User: What surface of the target does this 68-residue minibinder cover? The target is a pyrroline-5-carboxylate reductase catalytic N-terminal domain-containing protein from Pentapetalae.

Target sequence: MAESIARGVVKSGLLPASQIRTAHLGYARRTAFESFGVKVLDHNSQVVEDSDVVILSVKPQVVKGVVLQLRSLLSEKQLLVSVVAGVQLKDLQEWAGHSRFIRVMPNTPAAVGNAASVISLGAAATEDDGQLISKLFGAIGKVWTANEKLFDAITGLSHILYRDEKMGLIGLF

Starting binder: SERRDRISIILFDALLELLKRMKEKGFSEDKKARLVREFIRRADEKLERDEVTPESMRDTVLDIIDNN

Predicted starting complex, target first:
């Protein structure tokens, strides 16, 4: 997931690889990101401090701990984007201590231009934030905006297609 | 896989058509969420039977819209 989002954004020309950072990777994933010029950092805190937009692409069972560990660095200065399945905006915003969140569910990480993404905006996310995230995920496929109830229904389609696939970690900017 | 990518495109294109038609009908957010869950249930059944085609999913969308 994380790698194909980053590759699609770079391939589309939307951002150079030098403006993408990631962290918390095993050796194989590190090599993959470095192979197309993405900066791999040692710690998630460095990604947060260095980025205007942070994508949370971790396993659902660890996302709370990750957000709480980063809480002192998080503010509404960053736009926070979650691709974590089954974790609602209410919980993410509570753990982070602010509301500038967008949920995104991309349907396939495997092919540039074939993905489909649904987006749901949190309470403090602006229309401009939504447009930016639509543009980023639009680089890898089609994008819709939906309220969270409709979003949660739509993500059921990704579940039947990809029920056994692992999710990865990304940070942008 | 290449097959899963093709099926994904078919299913998400059909879901987009459903969303468009529900917006045109002015359905409530609760009704839209319910009909999307119904669409997914039918899509899962067709996927298990290897019956996902652009035509079968278009027919599914129209059936859902026409009966609601």
């Amino acid at each position: 997931m994380a790698e194909s989002i980053a590759r699609g954004v770079v391939k589309s020309g939307l951002l150079p690889a030098s403006q993408i950072r990631t962290a918390h990777l095993g050796y194989a994933r590190r090599t993959a990101f470095e192979s197309f010029g993405v900066k791999v950092l040692d710690h998630n805190s460095q990604v947060v401090e260095d980025s205007d937009v942070v994508i949370l692409s971790v396993k659902p069972q660890v996302v709370k701990g990750v957000v709480l560990q980063l809480r002192s660095l998080l503010s509404e200065k960053q736009l926070l984007v979650s691709v974590v399945a089954g974790v609602q905006l209410k919980d993410l915003q509570e753990w982070a201590g602010h509301s500038r969140f967008i949920r995104v569910m991309p349907n396939t990480p495997a092919a540039v231009g074939n993905a489909a993404s649904v987006i749901s905006l949190g309470a403090a996310a602006t229309e401009d934030d939504g447009q930016l995230i639509s543009k980023l995920f639009g680089a890898i496929g089609k994008v819709w905006t939906a309220n969270e109830k409709l979003f949660d229904a739509i993500t059921g389609l990704s579940h039947i297609l990809y029920r056994d696939e692992k999710m990865g970690l990304i940070g942008l900017f | 896989s290449e097959r899963r990518d093709r099926i994904s495109i078919i299913l998400f294109d059909a879901l987009l058509e459903l969303l468009k038609r529900m917006k045109e009908k002015g359905f409530s957010e609760d009704k839209k969420a319910r009909l999307v869950r119904e669409f997914i249930r039918r899509a899962d059944e067709k996927l298990e039977r290897d019956e996902v085609t652009p035509e079968s999913m278009r027919d599914t969308v129209l059936d859902i819209i026409d009966n609601n």

Expert: The binder's first two helices cover a largely hydrophobic helical face of the target, including Leu150, Ile154, Leu157, Ile160 and Leu161, and neighboring strands bearing Ala116 and Trp144. All structures and outcomes here are computed, and no affinity is measured.

User: Take the starting binder as the working design. How would binding shift with I7L, E29Q and I40M? Ile7 grazes the target's Leu161, Glu29 hydrogen-bonds to its Asn147, and Ile40 rests on its Gly156, Leu157 and Ile160.

Expert: It would probably weaken sharply. The mutant cannot be placed reliably on the target, and no single mutation can be blamed.

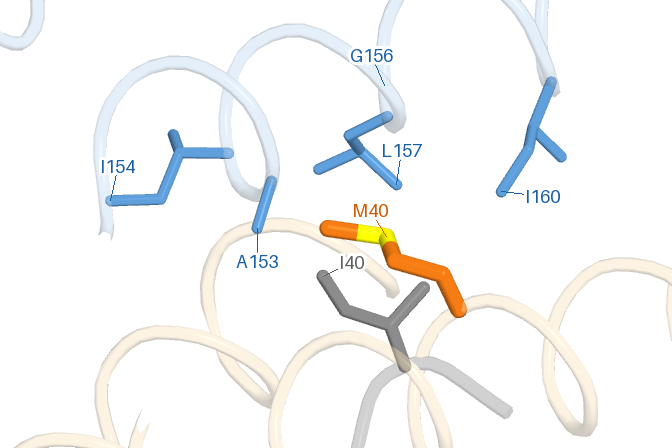
I40M near the target's Gly156, Leu157 and Ile160, with the old side chain gray, the new one orange and target residues blue. Each close-up shows one of several predicted models, with close polar atoms joined by dashes; the text goes by what most predictions agree on, which may be fewer bonds.

User: If we make I7T, L11Y and F12R, do we lose affinity? Like Ile7, Leu11 and Phe12 meet the target's Leu161. Both also touch its Leu157, and Phe12 reaches its Asn107 and Ala116.

Expert: Yes, predicted affinity falls steeply, and no dependable binding arrangement emerges. Burying charged or polar groups against leucines is a plausible cause, though the mutations' effects cannot be separated.

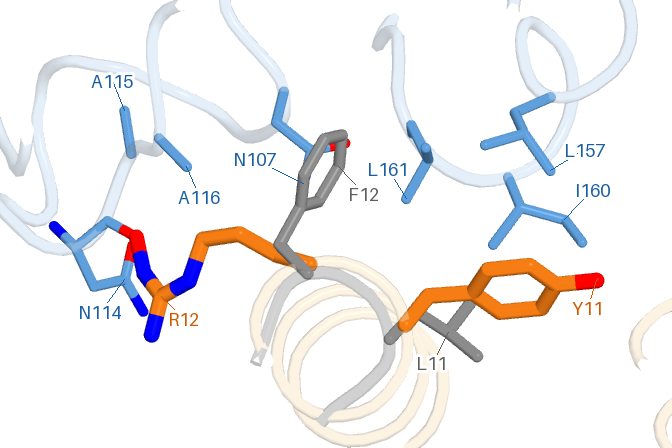
F12R and L11Y beside the target's Asn107, Ala116, Leu157 and Leu161.

User: How should A33V rank against the working design? Ala33, on the second helix, touches the target's Lys149.

Expert: Above it in predicted binding, so A33V is carried forward. Valine keeps that contact and reaches the target's Leu150, probably filling space that alanine leaves empty. Among other shifts, the binder's Arg4 gains a salt bridge to the target's Glu165, and Phe12 trades the target's Ala116 for Met105.

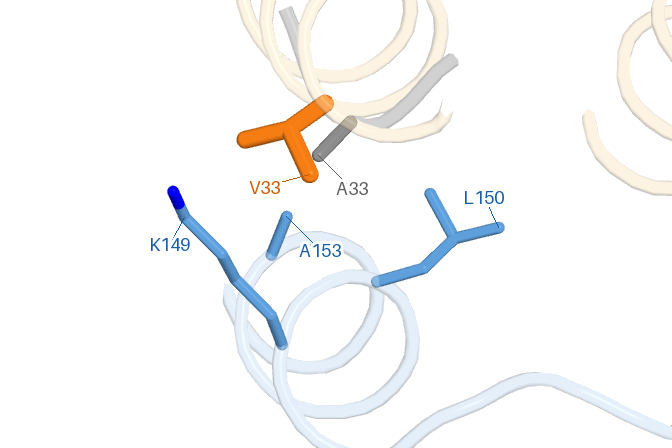
A33V beside the target's Lys149, Leu150 and Ala153.

User: What would F12M, R37M and F39D do to binding? Phe12 sits against the target's Met105, Asn107, Leu157 and Leu161, while Arg37 and Phe39 only brush its Ala153 and Leu157, respectively.

Expert: Binding would likely weaken greatly, with the mutant's placement left uncertain. Losing the Phe12 ring could matter, as could putting aspartate near a hydrophobic surface, but neither is tested alone.

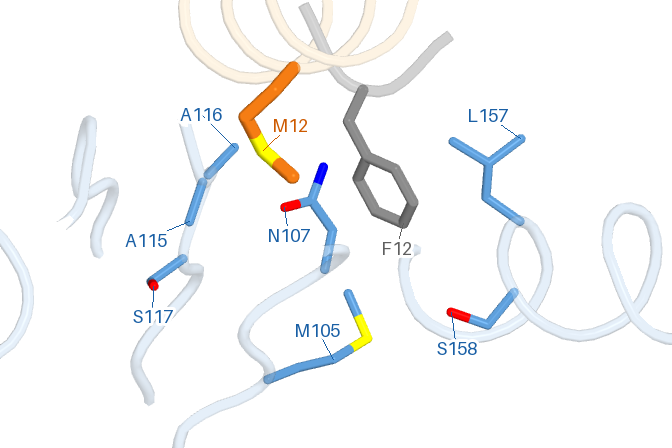
F12M, laid onto the earlier design's pose, near the target's Met105, Asn107 and Leu157.

User: Does L16A cost affinity? Leu16, on the first helix, currently touches the target's Ala116.

Expert: No, predicted affinity is about the same. Alanine touches the target's Trp144 instead, and the binder's salt bridges to Glu165 and Arg163 disappear. Leucine apparently contributes little here. The working design stays, as it does after any tie.

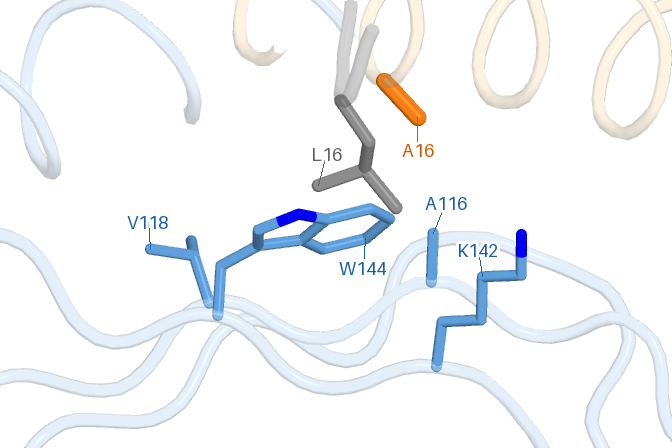
L16A near the target's Ala116, Val118, Lys142 and Trp144.

User: Where would a mutant with I7V, L19M and K20L rank? Ile7 skims the target's Leu161, Leu19 nestles among its Trp144, Leu150 and Ile154, and Lys20 lies against its Trp144.

Expert: Level with the working design in predicted binding. Val7 and Met19 keep the same partners, while Leu20 has no lasting contact. Methionine seems to supply the hydrophobic bulk of Leu19, and the Lys20 contact looks dispensable in this combination.

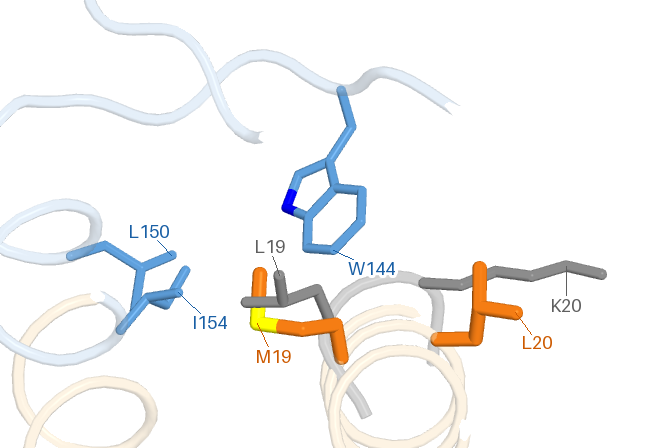
L19M and K20L beside the target's Trp144, Leu150 and Ile154.

User: How would binding respond to L15I, L16I and I40K? Leu15 contacts the target's Ile154 and Leu157, Leu16 its Ala116, and Ile40 its Gly156, Leu157 and Ile160.

Expert: It would probably become much weaker, and the modelled complex is too uncertain to read. A lysine charge on that hydrophobic patch is a reasonable suspect, although the two new isoleucines could contribute.

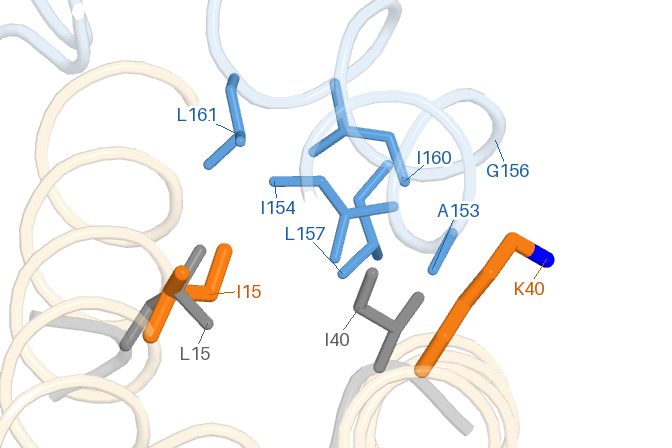
I40K and L15I near the target's Ile154, Gly156, Leu157 and Ile160.

User: Do we give up affinity with S8D? Ser8, on the first helix, touches the target's Leu161.

Expert: No, affinity is expected to hold. Aspartate keeps that contact and hydrogen-bonds to the target's Asn107 and Tyr162, while the binder's Arg4 loses its salt bridge. The new bonds may only repay the cost of stripping water from a charged group.

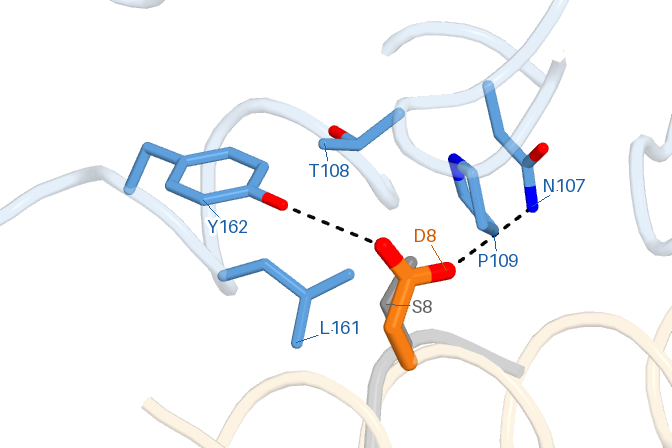
S8D beside the target's Asn107, Leu161 and Tyr162.

User: How does a mutant with L15I, K20F and E29I compare? Leu15 meets the target's Ile154 and Leu157, Lys20 its Trp144, and Glu29 hydrogen-bonds to its Asn147.

Expert: It is predicted to bind about as well as the working design. Ile15 and Phe20 retain those partners, and Ile29 leans on the target's Asn147 without a hydrogen bond. That bond seems optional here, and L15I is evidently tolerable in some settings.

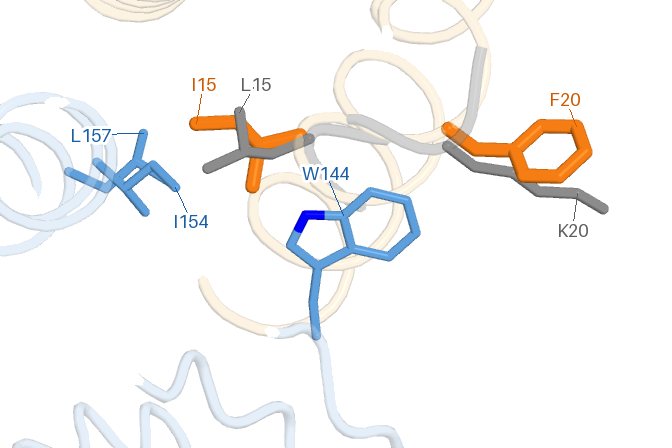
L15I and K20F beside the target's Trp144, Ile154 and Leu157.

User: How would binding change with I40Q alone? Ile40, on the second helix, covers the target's Gly156, Leu157 and Ile160.

Expert: It would likely weaken. Glutamine hydrogen-bonds to the backbone of the target's Gly156 and still touches Leu157, but leaves Ile160. The binder's Leu11 also loses the target's Leu157. Isoleucine's branched, nonpolar shape probably suits this spot, which fits the poor predictions for the mutants containing methionine or lysine here.

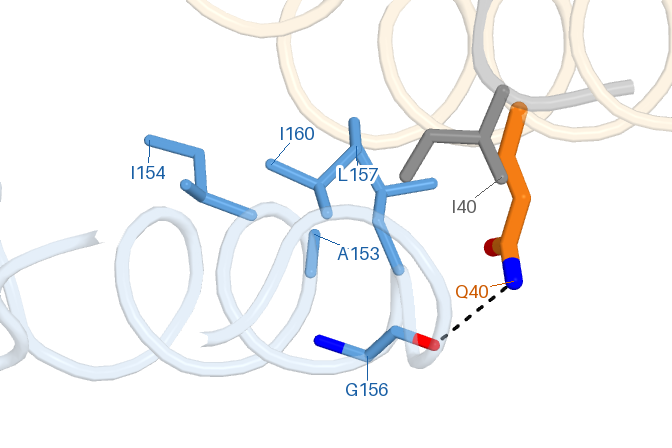
I40Q against the target's Gly156, Leu157 and Ile160.

User: If we make E29H, is affinity lost? Glu29 forms a hydrogen bond with the target's Asn147.

Expert: Yes, computed affinity falls. Histidine keeps the hydrogen bond, so the contacts do not explain the drop. Losing the negative charge is not a sufficient explanation either, since the mutant containing Ile29 holds level.

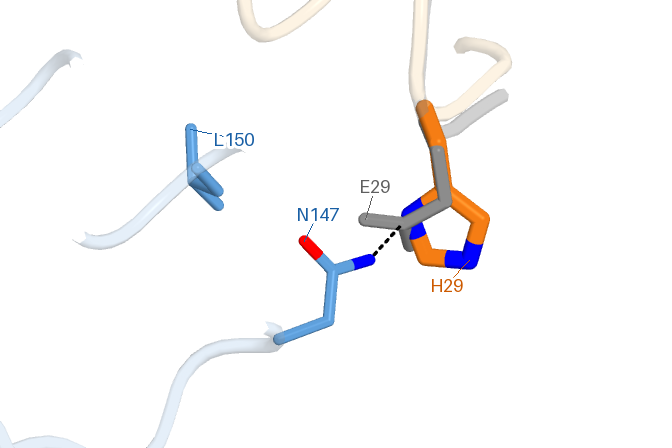
E29H near the target's Asn147 and Leu150.

User: Where should I9N rank? Ile9, on the first helix, touches Val112 in a target loop.

Expert: Alongside the working design in predicted binding. Asparagine only grazes the target's Val112 and Asn114, suggesting that this edge position depends little on hydrophobic contact.

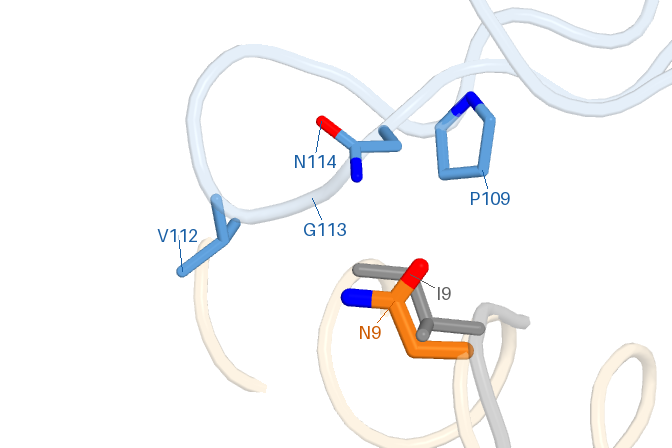
I9N beside the target's Pro109, Val112 and Asn114.

User: What would K32F do to binding? Lys32, on the second helix, lies along the target's Leu150.

Expert: It would probably weaken it. Phenylalanine still touches the target's Leu150, but the binder's Leu19 loses contact with the target's Ile154. The rigid ring may disturb nearby packing that a flexible lysine accommodates.

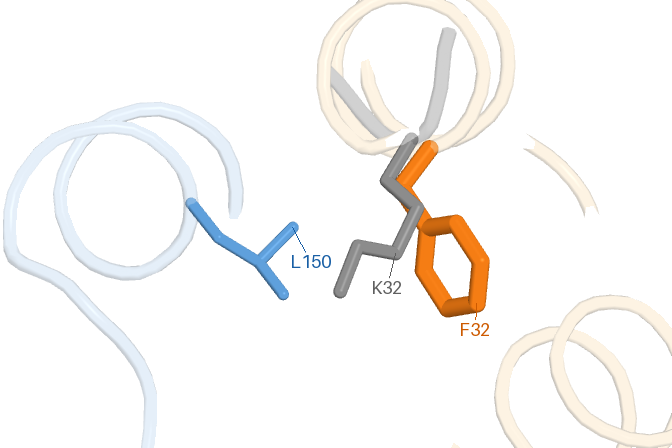
K32F beside the target's Leu150.

User: Do we lose affinity with L16F? Leu16 rests on the target's Ala116.

Expert: No, we are predicted to gain it, and L16F joins A33V in the working design. The ring spreads across the target's Ala116, Val118, Lys142, Val143 and Trp144, and the binder's Asp5 gains a hydrogen bond to the backbone of the target's Ala110. Leucine probably underfills this strand surface, which would explain why shrinking it changes little while enlarging it helps.

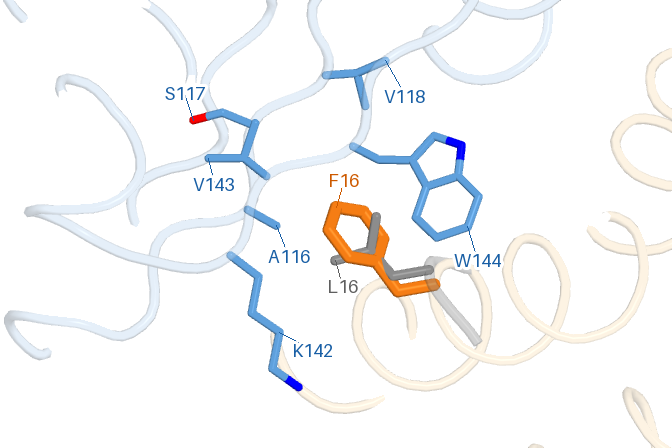
L16F against the target's Ala116, Val118, Lys142, Val143 and Trp144.

User: How should a mutant with K23R, L47M and D59R rank? Lys23 touches the target's Trp144, Leu47 just brushes its Ile160, and Asp59, on the third helix, makes no persistent contact.

Expert: Above the working design in predicted binding, so all three are kept. Arg23 stays on the target's Trp144, Met47 settles against its Ile160 and Leu161, and Arg59 remains out of steady contact. Methionine's longer reach is a plausible contributor, but the gain belongs to the set.

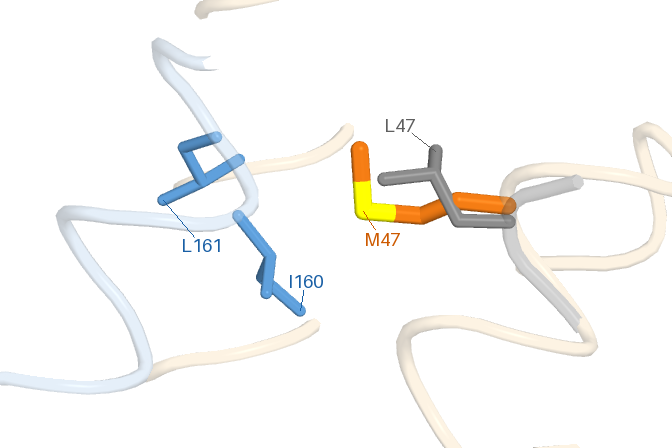
L47M beside the target's Ile160 and Leu161.

User: Which design is best overall?

Expert: The one carrying L16F, K23R, A33V, L47M and D59R. It is predicted to bind far better than the starting binder, with a confidently modelled interface.

Final binder: SERRDRISIILFDALFELLKRMREKGFSEDKKVRLVREFIRRADEKMERDEVTPESMRRTVLDIIDNN

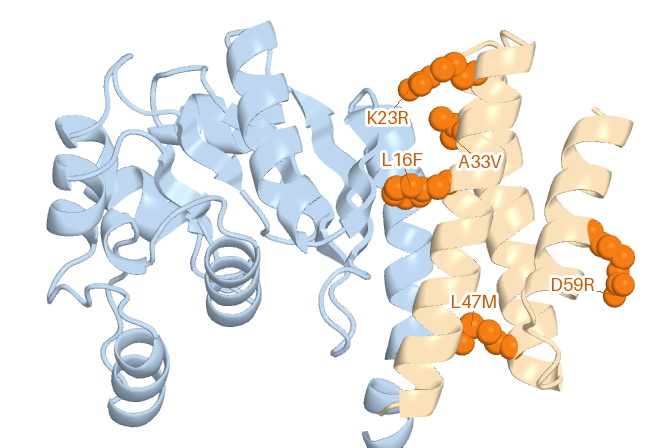
The whole final complex, with the target pale blue, the binder pale orange and side chains that differ from the start as orange spheres.

User: What does this target want from a binder?

Expert: The predictions favor a continuous hydrophobic face. The binder's Leu11, Phe12, Leu15, Leu19, Val36 and Ile40 cover the target's helical surface from Leu150 to Leu161, with Met47 extending the patch. The clearest individual gains come from filling space, with valine at binder position 33 against the target's Leu150 and phenylalanine at 16 across its strands.

Around that core, the binder's Arg4, Asp13 and Asp30 form modelled salt bridges with the target's Glu165, Lys142 and Lys149, respectively, and Asp44 and Glu48 pair with its Arg163. These are not tested individually. Binder positions 8, 9 and 20 appear tolerant, and extra hydrogen bonds do not guarantee a predicted gain.

The predictions argue against glutamine at binder position 40, histidine at 29 and phenylalanine at 32. Less directly, they favor keeping the ring at 12 and keeping charged or polar side chains out of positions 11, 12 and 40.